The target was an arsenate reductase from Actinomycetes, or possibly one domain of it.

Target sequence: MTSWTPDACTLPTAEQPLRVAEFDALFADAVQRVERPGDGRLRLVLDGAAEERARELAERETRCCSFFTFAFTSAREGEDTVVMEVTVPDEHAAVVEAMADRAEAVRSTS

Starting binder, a helical miniprotein of 91 residues: SSSEEEEEEREKEIKEKLKAFEEYYYKYLKSKSLPPKERLKILEEALKAFEELLEALKKMDNPAYKEHIKFLEEEIEKVKKSIEEVRKELQ

This is the structural model for those sequences.
Amino acid sequence: MTSWTPDACTLPTAEQPLRVAEFDALFADAVQRVERPGDGRLRLVLDGAAEERARELAERETRCCSFFTFAFTSAREGEDTVVMEVTVPDEHAAVVEAMADRAEAVRSTS
Amino acid sequence: SSSEEEEEEREKEIKEKLKAFEEYYYKYLKSKSLPPKERLKILEEALKAFEELLEALKKMDNPAYKEHIKFLEEEIEKVKKSIEEVRKELQ
Repeated sequence: MTSWTPDACTLPTAEQPLRVAEFDALFADAVQRVERPGDGRLRLVLDGAAEERARELAERETRCCSFFTFAFTSAREGEDTVVMEVTVPDEHAAVVEAMADRAEAVRSTS
Repeated sequence: SSSEEEEEEREKEIKEKLKAFEEYYYKYLKSKSLPPKERLKILEEALKAFEELLEALKKMDNPAYKEHIKFLEEEIEKVKKSIEEVRKELQ
């Protein structure tokens, strides 16, 4: 499985695999659905209980990889979920596709 | 100069342990779908890889790794609990 972190990130070498693992842990624990609108966008429907954790992780990622934009919105009325939308510029679209692939691979389906 | 060589060796060790960590973290997350004997093997190998990386990061004594050390300590506890659970299933 290829890491989604690009060489352009400012993370030290030791931080890149660990940051990928932090996102993997979030995906495995909390992702219910992965939606791919296209054009450098990824939407992750998360358990509502994970919102604070997801926001904190997104803020840390933005500090080292400023080309990410993370947005959080409530999903549907009556659902305890949050939508995390990840957006990157077109030149980095492969990053969100790899992230989406990884989220699908590790999310719980049972 | 000797101190520089020791630091370079620690950085090489970290790179090696990161490669093992990357491989086994993914396997660890996917291991829930495996039969208990196979899962136990993966969990034990992951625990070794995680603990070795944790030790290597602590040797650097670098505040920049503080959050990573905390993450690893938490994940190590999860793996240990999973090992206990799987061993009970295999009784």

The site was mostly helical. Target A14, P17, L18, A21 and A25 formed a nonpolar strip bordered by acidic E15, E22, D24 and D29, with R19, R53 and R60 nearby. Target M1, R102, A105, V106 and T109 made up one flank. The binder faced the site with helices 1 and 3.

All structures and binding effects here were computed, not measured. Each round mutated the reference, meaning the best binder so far, beginning with the starting design.

## Round 1

K30W, L53E and F71Q came out far behind in the prediction. Binder K30, on helix 1, had hydrogen-bonded to the backbone of target A105. On helix 2, L53 had grazed target L18, and on helix 3, F71 had covered target A21, E22 and A25. The variant could not be placed reliably, but putting polar groups against the nonpolar strip was a plausible cost.

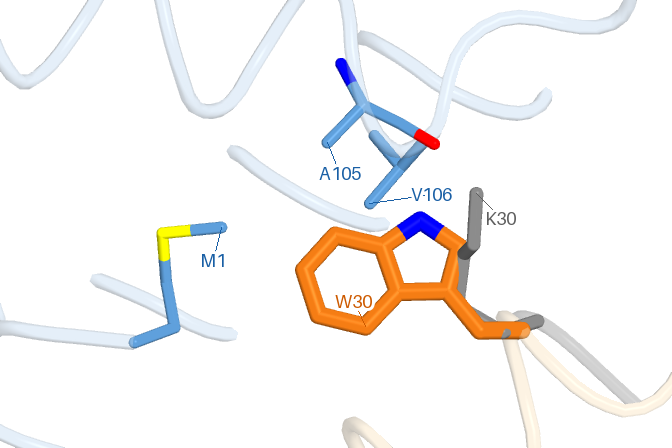
K30W laid onto the earlier design's pose near target M1, A105 and V106, with the old side chain gray, the new one orange and target residues blue. The close-ups each come from a single predicted structure, whose polar contacts are dashed; the text goes by what most predictions agree on, which may be fewer bonds.

## Round 2

With E22M, L29R and L72V, the prediction fell far behind and the pose became uncertain. On helix 1, binder E22 had only brushed target S3 and P17, while L29 had rested against target D24 and V106. Binder L72, on helix 3, had met target L18. Replacing both leucines may have removed useful nonpolar contact.

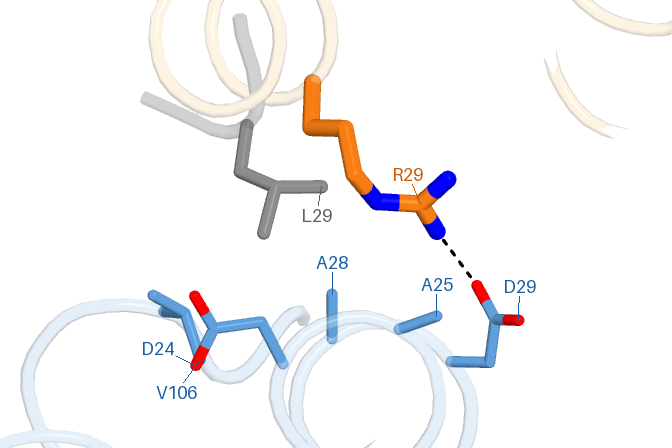
L29R with target D24, A25, A28, D29 and V106.

## Round 3

L18I, Y25F and F71Y left the design far behind in the prediction. On helix 1, binder L18 had lain against target A14, P17 and L18, and Y25 against target A21 and D24. The mutations altered branching at 18 and moved a hydroxyl from 25 to 71. No dependable pose remained to show why such modest changes cost so much.

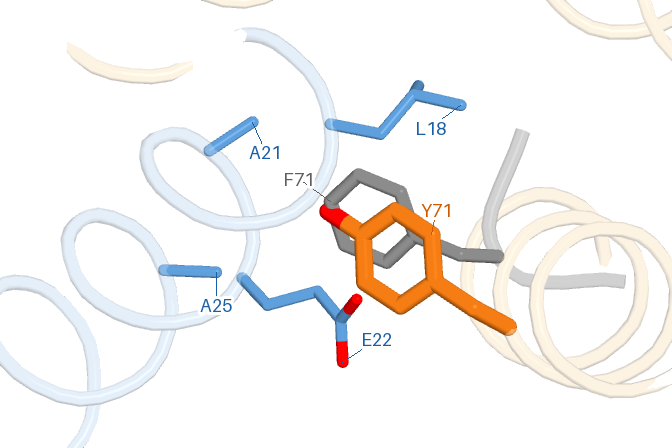
F71Y with target L18, A21, E22 and A25.

## Round 4

Y26E, A64R and H68Y came out ahead in the prediction and became the reference. On helix 1, binder residue 26 exchanged contact with target M1 and V106 for a salt bridge to target R102. On helix 3, A64 had scarcely reached target E15, whereas arginine formed a salt bridge with it and touched target P12.

Binder Y68 kept the histidine's contacts with target E15 and L18, reached target E22, and hydrogen-bonded to target E15 and R19. Binder E22 settled against target P17, while K30 lost its hydrogen bond. Better pairing with the site's charged border probably explained the gain, though no single mutation could be credited.

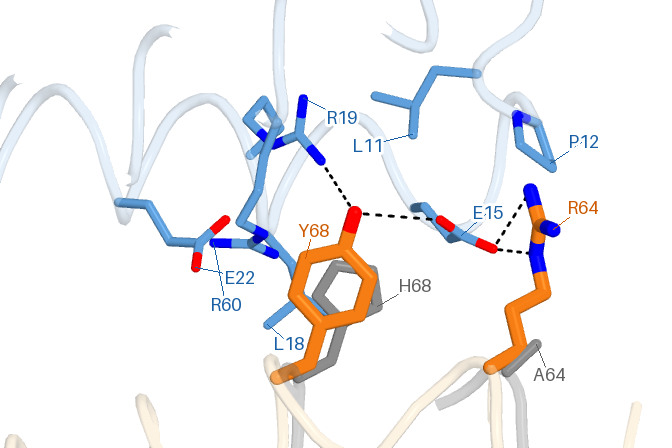
H68Y and A64R with target P12, E15, L18, R19 and E22.

## Round 5

The prediction put F21I, R64L and Y68H far behind, without a trustworthy pose. Binder F21, on helix 1, had covered target L18 and A21, and isoleucine offered less surface. Leucine at 64 could not form a salt bridge with target E15, and histidine at 68 lacked tyrosine's reach. Any of these could have mattered.

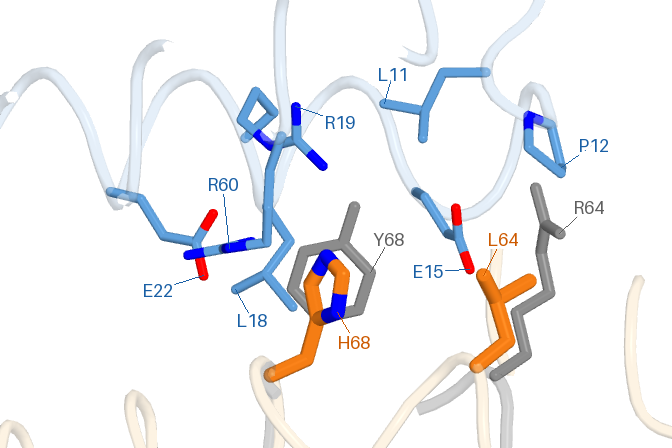
Y68H and R64L with target P12, E15, L18, R19 and E22.

## Round 6

E22G and F71R also came out far behind in the prediction, with the binder's placement unresolved. Glycine removed the side chain touching target P17 and may have loosened helix 1. Arginine put a charge where a ring had covered target A21 and A25, probably a poor trade despite acidic target E22 nearby.

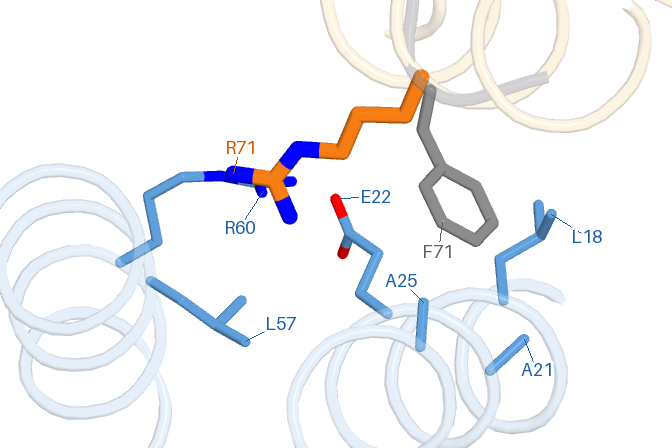
F71R laid onto the earlier design's pose near target L18, A21, E22 and A25.

## Round 7

L18F, L29G and R64E finished far behind the reference in the prediction. Binder F18 still met target A14 and L18 but touched target E15 instead of P17. Glycine at 29 lost target D24, and glutamate at 64 lost target P12 and E15, plausibly through repulsion from the latter. Binder E67, on helix 3, also gave up its salt bridge to target R60 and approached acidic target E56.

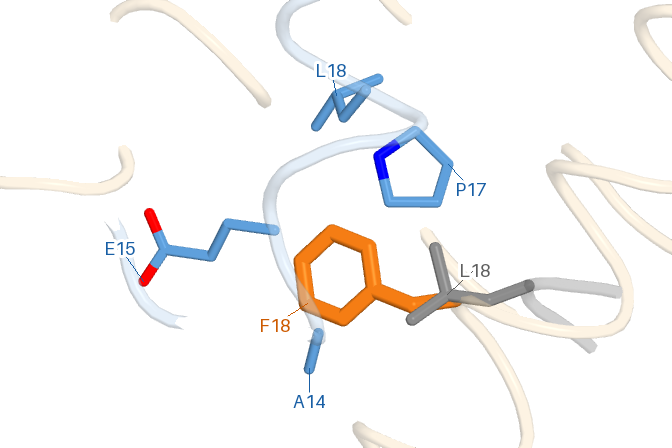
L18F with target A14, E15, P17 and L18.

## Round 8

For F21Y, K32N and Y68E, the prediction was again far behind. Binder Y21 shifted from target L18 and A21 to P17 and L18, while loop residue 32 had no lasting contact before or after. Binder E68 formed salt bridges with target R19 and R60 but sat close to acidic target E15 and E22, and the bridge from binder E67 to target R60 disappeared. Repulsion and the missing ring may have outweighed the new pairings.

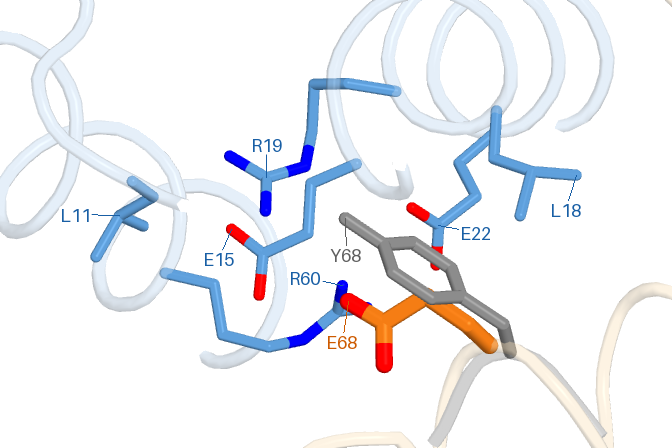
Y68E with target E15, L18, R19, E22 and R60.

## Round 9

K30F and E74R moved ahead in the prediction and were carried forward. Neither old side chain had held a steady target contact. Binder F30 now lay against target M1 and T109, extending nonpolar coverage onto the flank. Binder R74, on helix 3, sat near the like charge of target R53, and E67 lost its bridge to target R60. The new ring seemed the likelier benefit, but it was not tested alone.

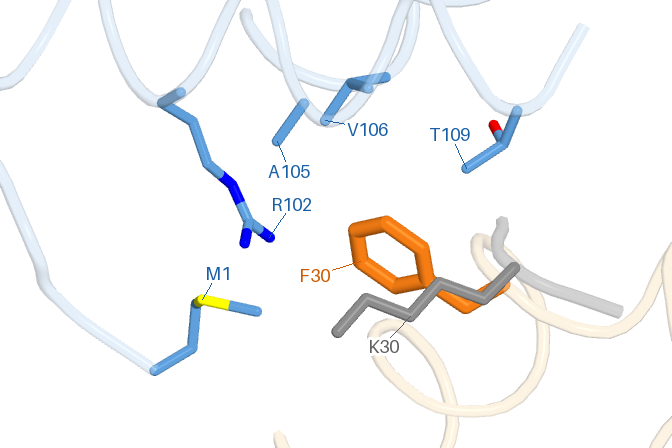
K30F with target M1, R102, A105, V106 and T109.

## Round 10

A20V, Y25M and E67P came out ahead in the prediction, giving a new reference. Binder residue 20, on helix 1, stayed off the target. M25 kept the tyrosine's contact with target A21, and P67 kept the glutamate's with target R60. Binder R74 gained contact with target R53, while L29 left target V106, and L53 and L72 left target L18. These contacts did not explain the gain.

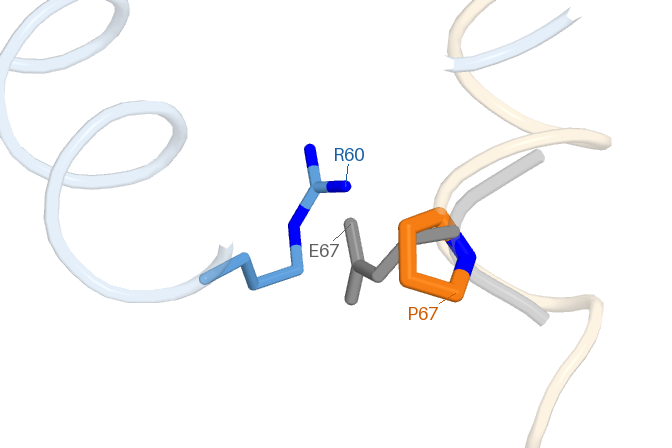
E67P beside target R60.

## Round 11

E22Q, A56V and R87K came out about level in the prediction, so the reference stayed. Binder Q22 touched target P17 as glutamate had, suggesting that the charge there was dispensable. Binder residues 56, on helix 2, and 87, on helix 3, had no steady target contact in either form.

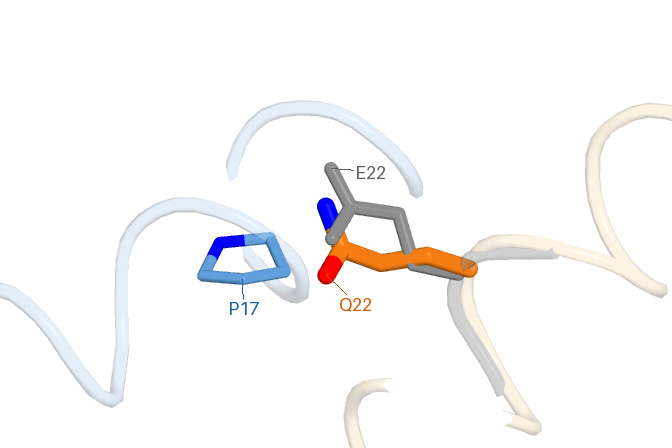
E22Q beside target P17.

## Round 12

F30M and Y68F dropped far behind in the prediction. Binder F30 had by now rested on target A105 and T109, but methionine only skimmed target R102, A105 and V106. Binder F68 kept the ring contacts with target E15, L18 and E22 but, lacking the hydroxyl, lost the hydrogen bonds to target E15 and R19. Either loss, or both, could have been responsible.

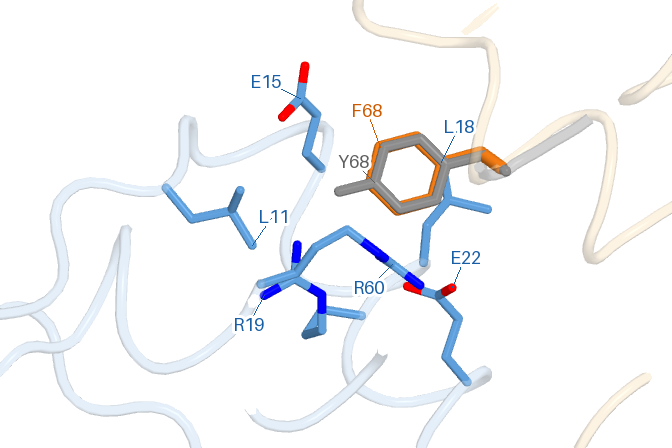
Y68F with target E15, L18, R19 and E22.

## Round 13

The combination F21M, M25F and E26L landed far behind in the prediction and had no reliable pose. It removed the ring over target L18 and A21 and added one where binder M25 had met target A21. Leucine at 26 ended a like-charge approach to target D24, but also ruled out the salt bridge to target R102, perhaps the greater effect.

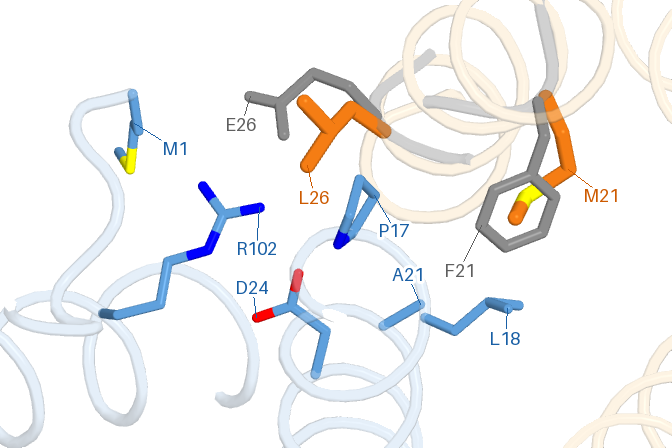
E26L and F21M laid onto the earlier design's pose near target L18, A21, D24 and R102.

## Round 14

L18I, F21V and M25L came out behind in the prediction. Binder I18 kept target L18 but exchanged target A14 for P17, and L25 still met target A21. Binder V21 lost target A21 and hardly reached target L18, suggesting that valine was too short to cover the strip. Binder Y68 also lost its hydrogen bond to target E15 and its contact with target E22.

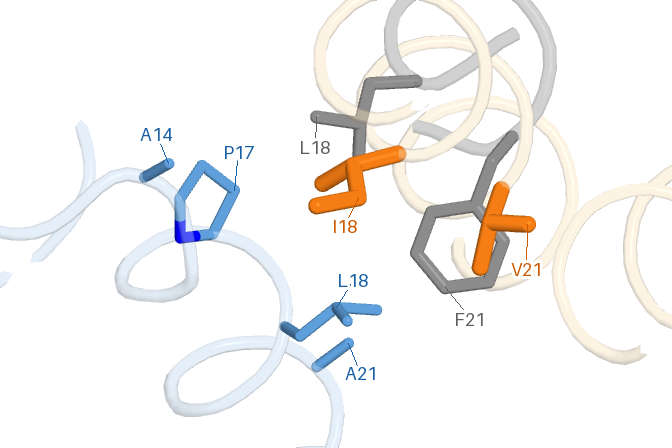
L18I and F21V with target A14, P17, L18 and A21.

## Round 15

With L18W, L29W and K78R, the design trailed far behind in the prediction. Binder L18 had fitted against target A14 and L18, L29 had touched target D24 and made a backbone hydrogen bond with target T109, and K78, on helix 3, had paired with target D29. Arginine preserved that positive charge, so crowding by the tryptophans seemed the likelier problem, though the pose was too uncertain to tell.

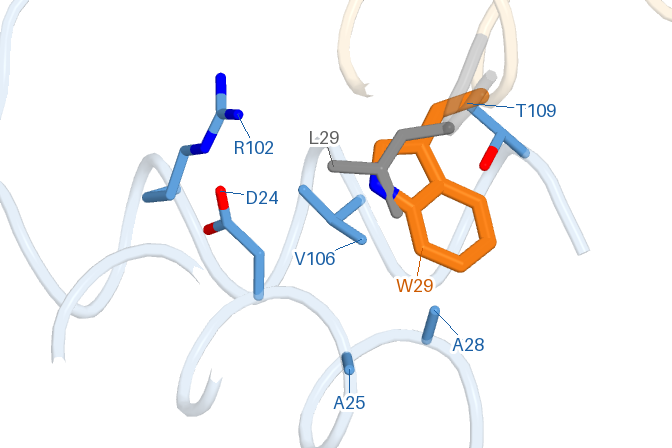
L29W with target D24, A25, A28, V106 and T109.

## Round 16

L18F, R74I and E75K came out far behind in the prediction. Binder F18 retained target A14 and L18, while I74 lost contact with target R53. On helix 3, binder E75 had been near acidic target D29, and lysine merely grazed target A25. Two like-charge approaches vanished and nonpolar contacts increased elsewhere, so the contacts left this result unexplained.

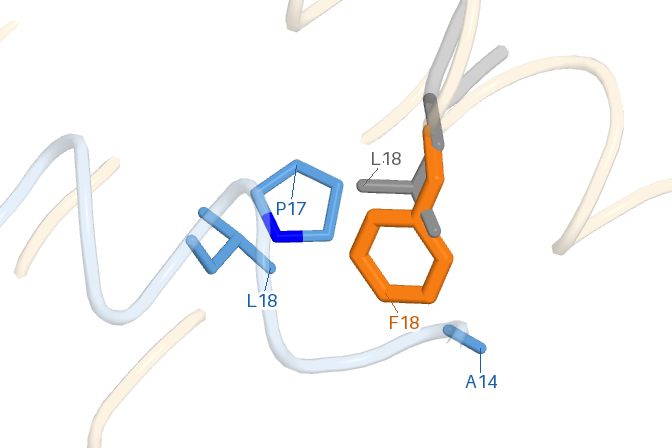
L18F with target A14, P17 and L18.

## Round 17

E44Q and E45N left the prediction about even, and were not kept. Both sat on binder helix 2 and had no persistent target contact before or after, which probably explained why removing their charges mattered little.

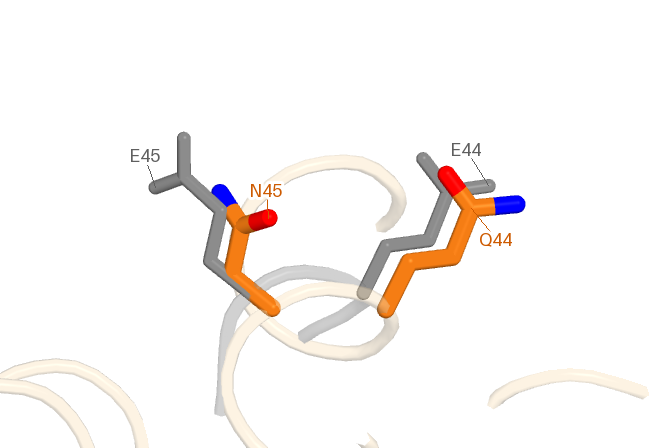
E44Q and E45N, with no target residue close enough to be drawn.

## Round 18

K17L and E22Q roughly tied with the reference in the prediction and were not adopted. Binder residue 17, on helix 1, stayed clear of the target. Q22 touched target P17 more lightly than glutamate had, again suggesting some tolerance at this position.

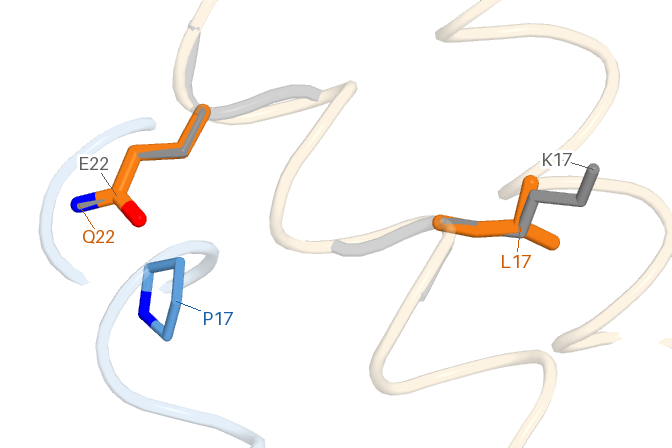
E22Q and K17L, shown with target P17.

## Round 19

E22K, M25I and F30L fell behind in the prediction. Binder K22 still met target P17, but I25 only brushed target A21, and L30 kept target T109 while losing A105. Thinner coverage at 25 and 30 was a plausible cause, although the charge reversal could also have contributed.

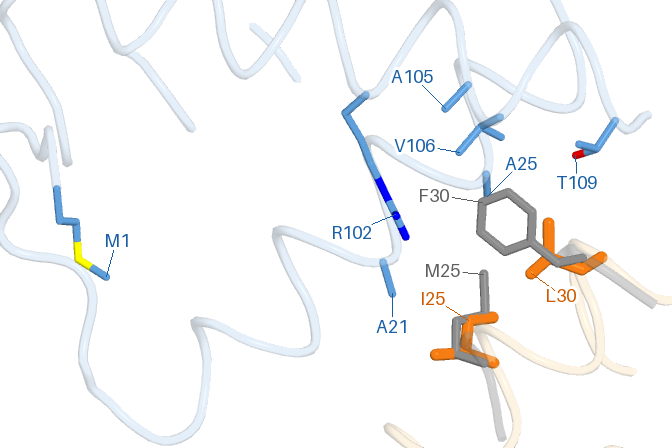
F30L and M25I with target A21, A25, A105 and T109.

## The best design

The round 10 design was the best overall, far ahead of the start in the prediction and with a confidently modelled interface. It carried A20V, Y25M, Y26E, K30F, A64R, E67P, H68Y and E74R.

Final sequence: SSSEEEEEEREKEIKEKLKVFEEYMEKYLFSKSLPPKERLKILEEALKAFEELLEALKKMDNPRYKPYIKFLEREIEKVKKSIEEVRKELQ

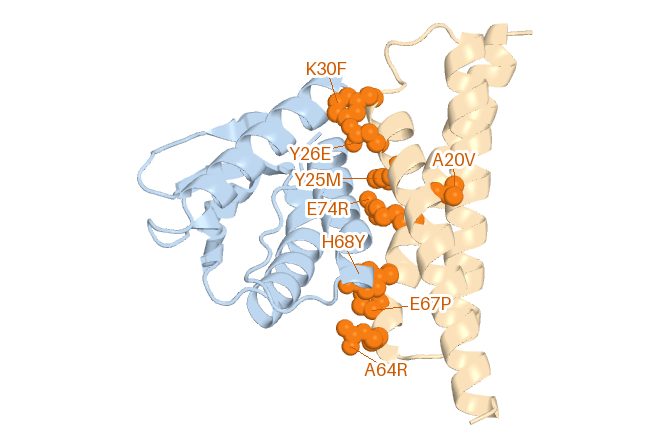
The whole final complex, with the target pale blue, the binder pale orange and side chains that differ from the start as orange spheres.

## What this target wants

The predictions favored nonpolar coverage of the central strip: binder L18 against target A14 and L18, F21 over target L18 and A21, M25 on target A21, and F71 across target A21, E22 and A25. On the flank, they favored L29 beside target D24 and F30 against target A105 and T109.

Around the border, the favored design paired binder E26 with target R102, R64 with target E15, and K78 with target D29. Binder Y68 joined both kinds of chemistry, its ring covering target L18 and its hydroxyl allowing hydrogen bonds to target E15 and R19. Glutamine was tolerated at binder position 22, as were the changes tried away from the interface at 17, 44, 45, 56 and 87.

The predictions argued against smaller side chains at binder positions 21 and 30, polar ones at 71, acids at 64 and 68, and large rings at 18 and 29. Even conservative replacements at 18, 21, 68 and 71 appeared only in designs that fell behind. Because mutations always came in groups, these preferences are inferences from combinations.